# Substitutions in a minibinder against a Rhodococcus DUF3263 domain-containing protein

Target sequence: MNETNFNYMITFAKKWRHRGGGSGEDILVEFGLSQAEYFRQLQMILDERVGAASDLPPDLRHELRSICSARLLRQTPQQYSQ

Starting binder sequence: EPVVLTEEQNRQIGELLPLLKERRKGAKAAGAKRAERIYKRLIDRLQSGDAVIQLMAIHNSKVVLAL

Computed backbone of the complex, before any changes:
């Protein structure tokens, strides 16, 4: 179950990688997570190579990791409250 | 392997739908377009007939209703 959710998170990230990684509304509906929590978990999944992340090409992993960093840096303190 | 909802999960959907529909009605009346859209999307996912989507929507609906 957790690995299946992680695989969906990676699929979602790949789908939206050229549009900033996905909207907060989509993330809330799809995963029940705040933007901050989604990208924090995705960052962990990519760094630890959990599930489908273990099979990602290095360039794609790096690109998705950069999106996580950018989204986490752009959030206001109110967005970090989750 | 096919994913099938349990009787308890079907019961949970039956309990969640009227709560979400009430919240959607209130959001619509208040002009809260983002909130209305979120409730509508959760209702649609609970009624999708795809067990994987429905299972995630049960959890996500509980999270959203707690907000």
């Amino acid at each position: 179950m957790n690995e299946t959710n992680f695989n969906y998170m990676i699929t979602f990230a790949k789908k939206w990688r050229h549009r900033g990684g996905g909207s907060g509304e989509d993330i809330l509906v799809e995963f029940g997570l705040s933007q901050a929590e989604y990208f924090r978990q995705l960052q962990m999944i990519l760094d630890e190579r959990v599930g489908a992340a273990s099979d990602l090409p290095p360039d794609l992993r790096h690109e998705l990791r950069s999106i996580c960093s950018a989204r986490l840096l752009r959030q206001t303190p109110q967005q970090y409250s989750q | 392997e096919p994913v099938v909802l349990t009787e308890e999960q079907n019961r949970q959907i039956g309990e969640l739908l009227p709560l979400l529909k009430e919240r959607r009605k209130g959001a619509k009346a208040a002009g809260a377009k983002r909130a209305e859209r979120i409730y509508k999307r959760l209702i649609d996912r609970l009624q999708s007939g795809d067990a994987v989507i429905q299972l995630m929507a049960i959890h996500n609906s509980k999270v959203v209703l707690a907000l």

The site on the target, a DUF3263 domain-containing protein from Rhodococcus, centred on a helix bearing acidic E25, D26 and E30 beside hydrophobic L28, V29 and F31. It extended to G32 in the following loop and Y8 on another helix.

The 67-residue binder began with helix 2 against this surface. Its R37, R41 and R45 formed salt bridges with the acidic residues, while its I38 and L42 rested on target V29. On helix 3, binder V52 and M56 met target Y8, binder N60 hydrogen-bonded to the target backbone, and binder V64 touched target L28.

All structures and binding effects were computed, not measured. Each mutant was built on and compared with the reference, the best design at that point.

## I38E, R45Y and V52I

The binder with I to E at position 38, R to Y at position 45 and V to I at position 52 was predicted to be a far weaker hit than the starting reference. It could not be placed reliably on the target. A carboxylate at position 38 may have been repelled by target E25, and tyrosine could not reproduce the salt bridge to target E30, but the individual effects were not separated.

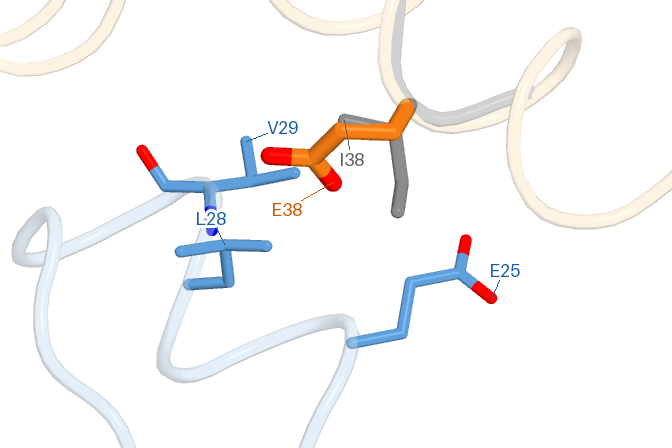
I to E at position 38, overlaid on the reference pose near target E25, L28 and V29, with the old side chain gray, the new one orange and target residues blue. The close-ups each come from a single predicted structure, whose polar contacts are dashed; the description keeps to bonds found in a majority of the models.

## R41L, L42M and V52S

Modelling R to L at position 41, L to M at position 42 and V to S at position 52 suggested much poorer binding. No dependable pose emerged. Binder R41 had paired with target E25 and D26, so losing its charge was a plausible cause, although the other substitutions could have disturbed packing on target V29 and Y8.

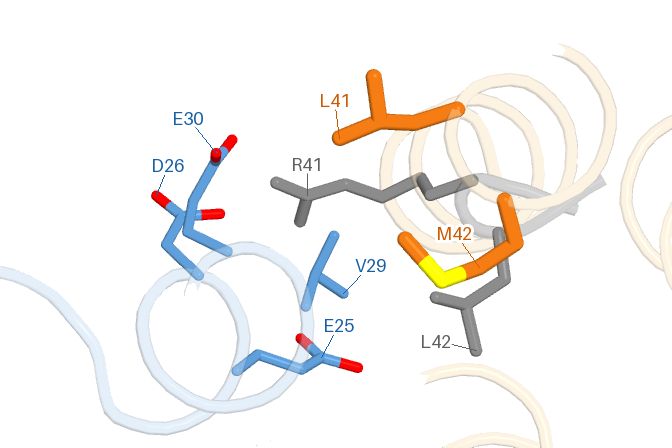
R to L at position 41 and L to M at position 42, with target E25, D26, V29 and E30.

## R41F

The mutant with R to F at position 41, set against the reference, was predicted to be a far weaker binder. Its placement was uncertain. Phenylalanine could in principle cover target V29, as arginine had, but could not form salt bridges with target E25 and D26. Hydrophobic bulk appeared insufficient here.

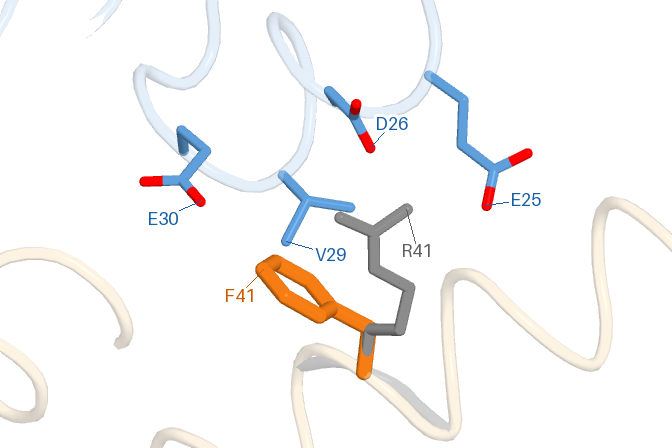
R to F at position 41, overlaid on the reference pose near target E25, D26, V29 and E30.

## V52T, M56K and V63I

With V to T at position 52, M to K at position 56 and V to I at position 63, affinity was estimated to be lower than that of the reference. The new contacts could not be established. Lysine may have suited the ring of target Y8 less well than methionine, but the other substitutions could also have contributed.

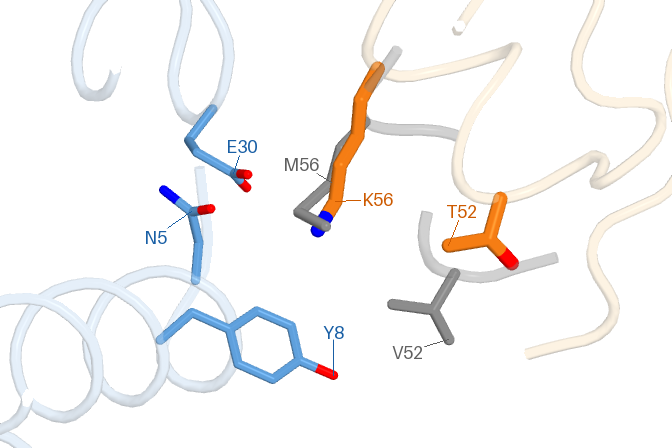
M to K at position 56 and V to T at position 52, with target N5, Y8 and E30.

## Q9N, V52E and H59N

The predicted outcome of Q to N at position 9, V to E at position 52 and H to N at position 59 was improved engagement, and this mutant became the reference. The contacts did not explain the gain. Binder V52 had lain against target Y8, whereas none of the new residues touched the target consistently.

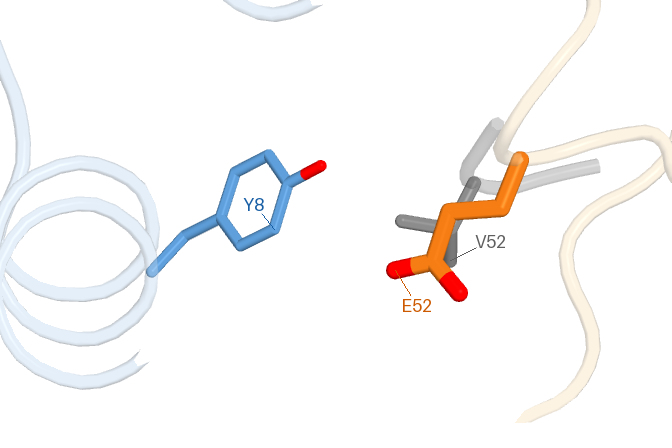
V to E at position 52, with target Y8.

## I38V

Grafting I to V at position 38 onto the reference greatly loosened its modelled grip. Isoleucine had contacted target E25 and V29, while the shorter valine met L28 and V29. Binder N60 also lost its hydrogen bond to the backbone of target G32, suggesting that a small change in packing had shifted the wider interface.

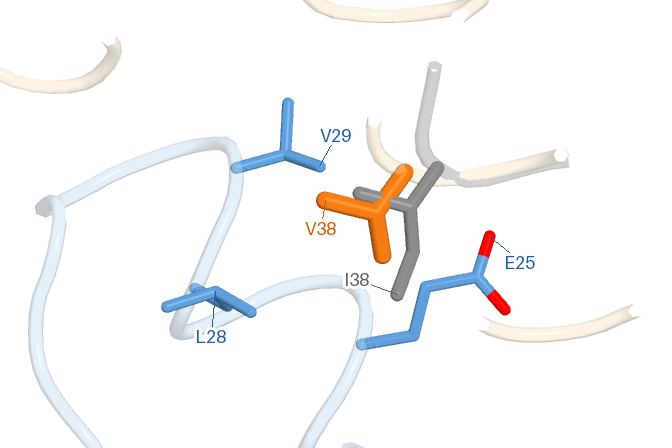
I to V at position 38, with target E25, L28 and V29.

## L42F

The binder with L to F at position 42 was computed to be a much weaker hit than the reference. Leucine had sat against target V29, and the mutant had no well-defined binding mode. The larger, rigid ring may not have fitted between the helices.

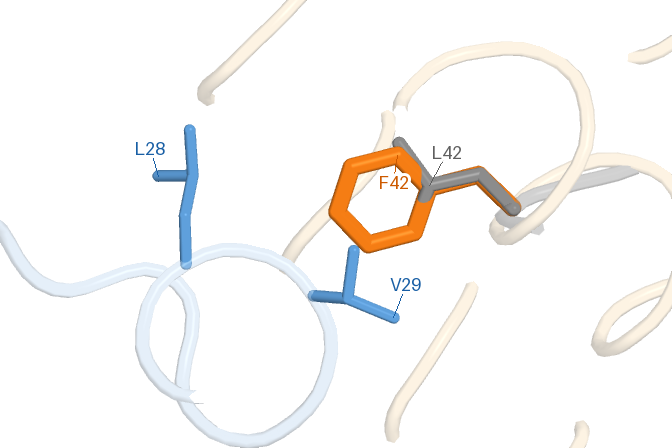
L to F at position 42, overlaid on the reference pose near target L28 and V29.

## R45H

Modelling R to H at position 45 suggested far poorer binding. In the reference, binder R45 lay along target V29 and E30, but the mutant gave no trustworthy pose. Histidine, shorter and mostly neutral, probably lacked the reach and charge suited to this acidic surface.

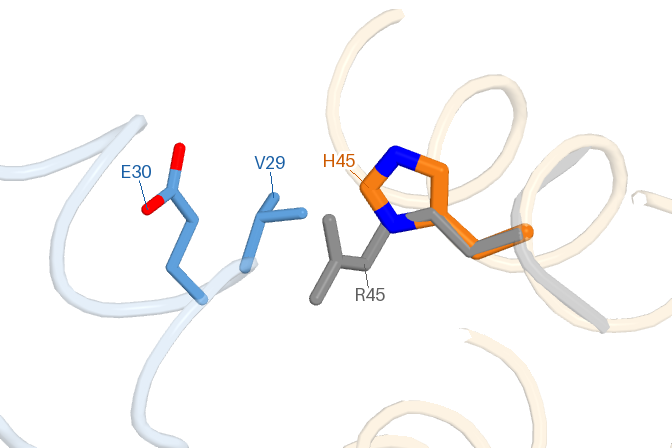
R to H at position 45, overlaid on the reference pose near target V29 and E30.

## R37H, L42M and V63L

The mutant with R to H at position 37, L to M at position 42 and V to L at position 63 was predicted to bind far more weakly than the reference. Its orientation was unresolved. Histidine probably gave up the salt bridge to target E25, while the other substitutions reshaped side chains that had met target V29 and G32. Any of these could have mattered.

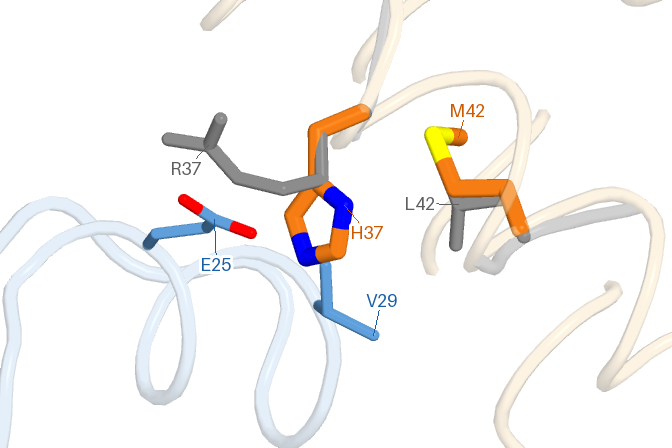
R to H at position 37 and L to M at position 42, overlaid on the reference pose near target E25 and V29.

## V63H

With V to H at position 63, estimated affinity fell far below that of the reference. Valine had rested on target G32, where the absence of a side chain allows a close approach. A larger, polar ring may have prevented that approach, although the modelled complex was too uncertain to show it.

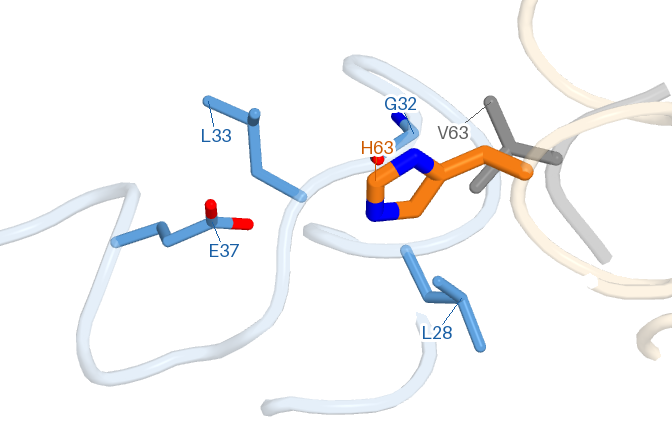
V to H at position 63, with target L28, G32, L33 and E37.

## R34P, R37K and R45K

The computed outcome of R to P at position 34 and R to K at positions 37 and 45 was a large loss of engagement. Binder K45 formed a salt bridge with target E30, but binder K37 no longer held target E25, and binder R41 exchanged its bridge to E25 for one to E30. Weaker pairing with E25 was a possible cause. Proline, which only grazed that residue, may also have distorted binder helix 2.

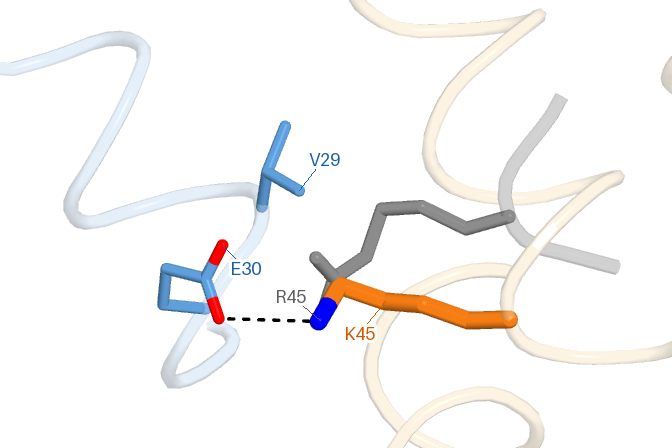
R to K at position 45, with target V29 and E30.

## R41S and M56R

Introducing R to S at position 41 and M to R at position 56 sharply loosened the predicted grip. No reliable complex was obtained. Serine could not replace the salt bridges to target E25 and D26, consistent with the earlier losses at binder position 41. Placing a charge beside target Y8 may have added to the cost.

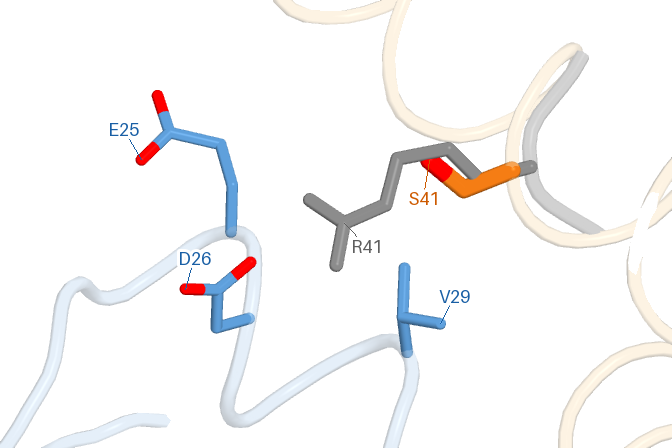
R to S at position 41, with target E25, D26 and V29.

## N60S

The binder with N to S at position 60 was predicted to be a stronger hit and became the reference. Serine kept the hydrogen bonds to the backbone of target V29 and G32, while giving up the bond to E30 and the packing against F31 and G32. Binder M56 now reached target F31, and binder N59 hydrogen-bonded to that residue's backbone. The smaller side chain may have let helix 3 settle closer.

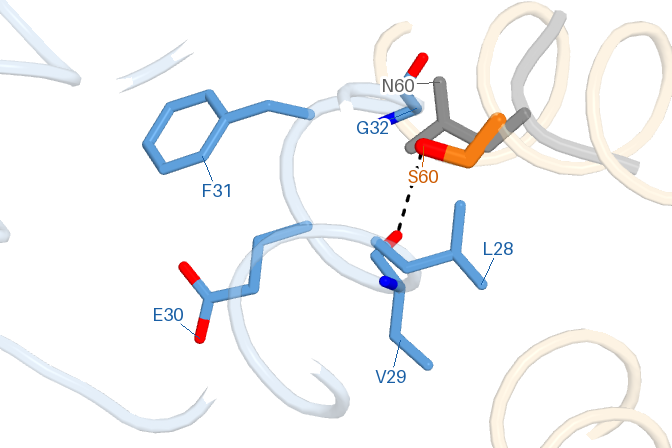
N to S at position 60, with target L28, V29, E30, F31 and G32.

## A35D and L67M

Modelling A to D at position 35 and L to M at position 67 suggested better binding, and both substitutions were carried forward. At the binder's C terminus, methionine lay against target L28, where leucine had made no lasting contact. This added hydrophobic packing could explain the gain, although an indirect effect of binder D35, which stayed clear of the target, was not excluded.

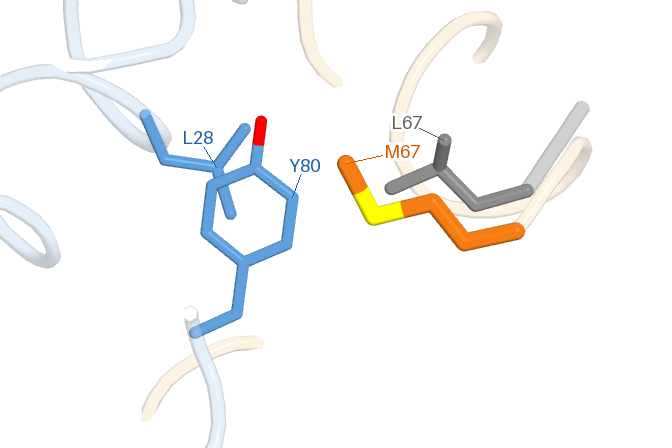
L to M at position 67, with target L28 and Y80.

## R37N and I38M

Set against the reference, the mutant with R to N at position 37 and I to M at position 38 was a far weaker predicted binder. Asparagine lost the salt bridge to target E25, and methionine only brushed target E25, L28 and V29. Binder S60 gained a hydrogen bond to the backbone of target L28, apparently too little to offset the looser contact along helix 2.

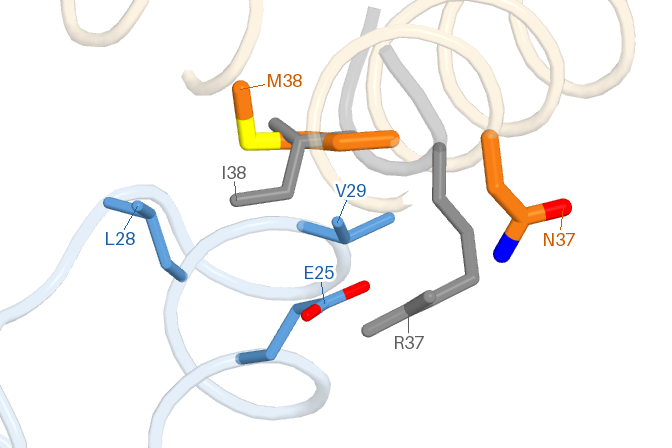
R to N at position 37 and I to M at position 38, with target E25, L28 and V29.

## G14R, A32E and D50N

With G to R at position 14, A to E at position 32 and D to N at position 50, affinity was estimated to be close to that of the reference, which was retained. These binder positions, in helix 1 and the loops, had no persistent target contact before or after. Binder E52 lost its packing against target Y8 at little apparent cost.

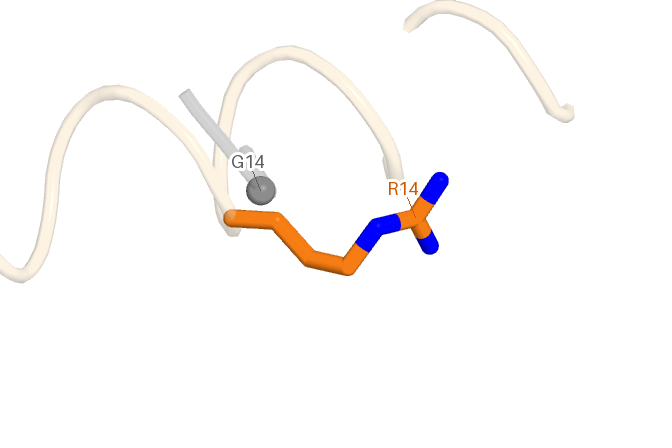
G to R at position 14, with no target residue close enough to be drawn.

## R37I and R41F

The predicted outcome of R to I at position 37 and R to F at position 41 was a large loss of engagement. The mutant's position on the target was undetermined. Hydrophobic side chains had replaced the arginines that paired with target E25 and D26. Phenylalanine alone had been very costly in the starting design, so the contribution of isoleucine remained unknown.

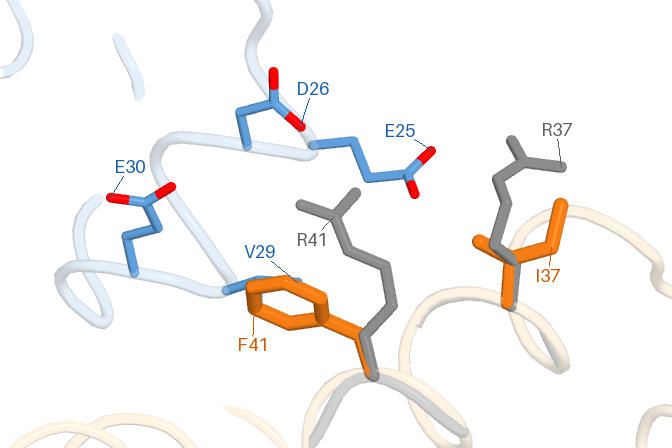
R to I at position 37 and R to F at position 41, overlaid on the reference pose near target E25, D26, V29 and E30.

## N10F and L55A

Grafting N to F at position 10 and L to A at position 55 onto the reference left its modelled grip about the same, and neither substitution was kept. Neither position engaged the target steadily in either design, which probably explained the tolerance.

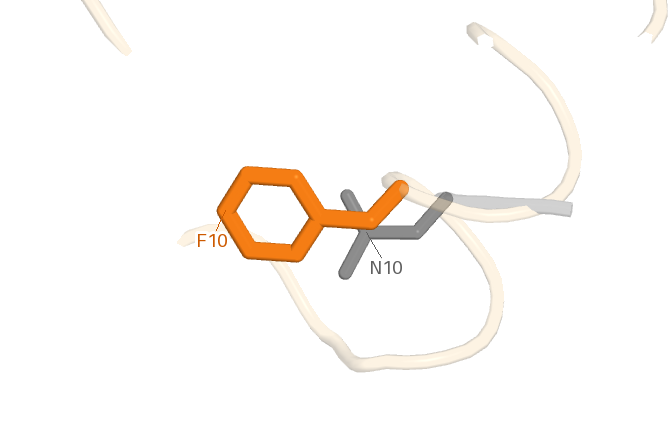
N to F at position 10, with no target residue close enough to be drawn.

## The resulting design

The best design combined Q to N at position 9, A to D at position 35, V to E at position 52, H to N at position 59, N to S at position 60 and L to M at position 67. It was predicted to bind far better than the starting design, with a confidently modelled interface. In this complex, binder E52 both touched and hydrogen-bonded to target Y8.

Final binder sequence: EPVVLTEENNRQIGELLPLLKERRKGAKAAGAKRDERIYKRLIDRLQSGDAEIQLMAINSSKVVLAM

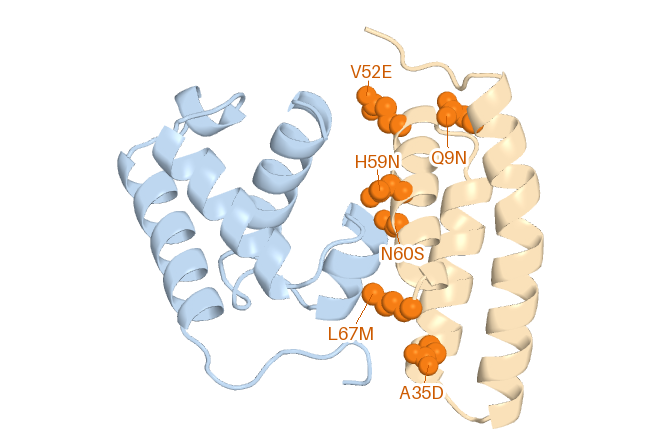
The whole final complex, with the target pale blue, the binder pale orange and side chains that differ from the start as orange spheres.

## What the predictions favored

On binder helix 2, the predictions favored arginines at positions 37, 41 and 45, facing target E25, D26 and E30. Single substitutions supported this at 41 and 45, whereas 37 was changed only in combination. Among these charges, binder I38 and L42 supplied aliphatic packing on target V29 that appeared sensitive to size.

On helix 3, the preferred arrangement had a small hydrogen-bonding serine at binder position 60, with N59 beside it, against the target backbone around V29 to G32. Hydrophobic binder residues surrounded it: M56 on target Y8 and F31, compact V63 on target G32, and V64 and M67 on target L28. The separate contributions of binder E52, M56, N59 and M67 were not isolated, and V64 was never varied.

The predictions argued against replacing the interface arginines with neutral side chains, shortening binder I38, or placing rings at positions 42 and 63. Less directly, they also disfavored a negative charge at position 38 and a positive charge at position 56.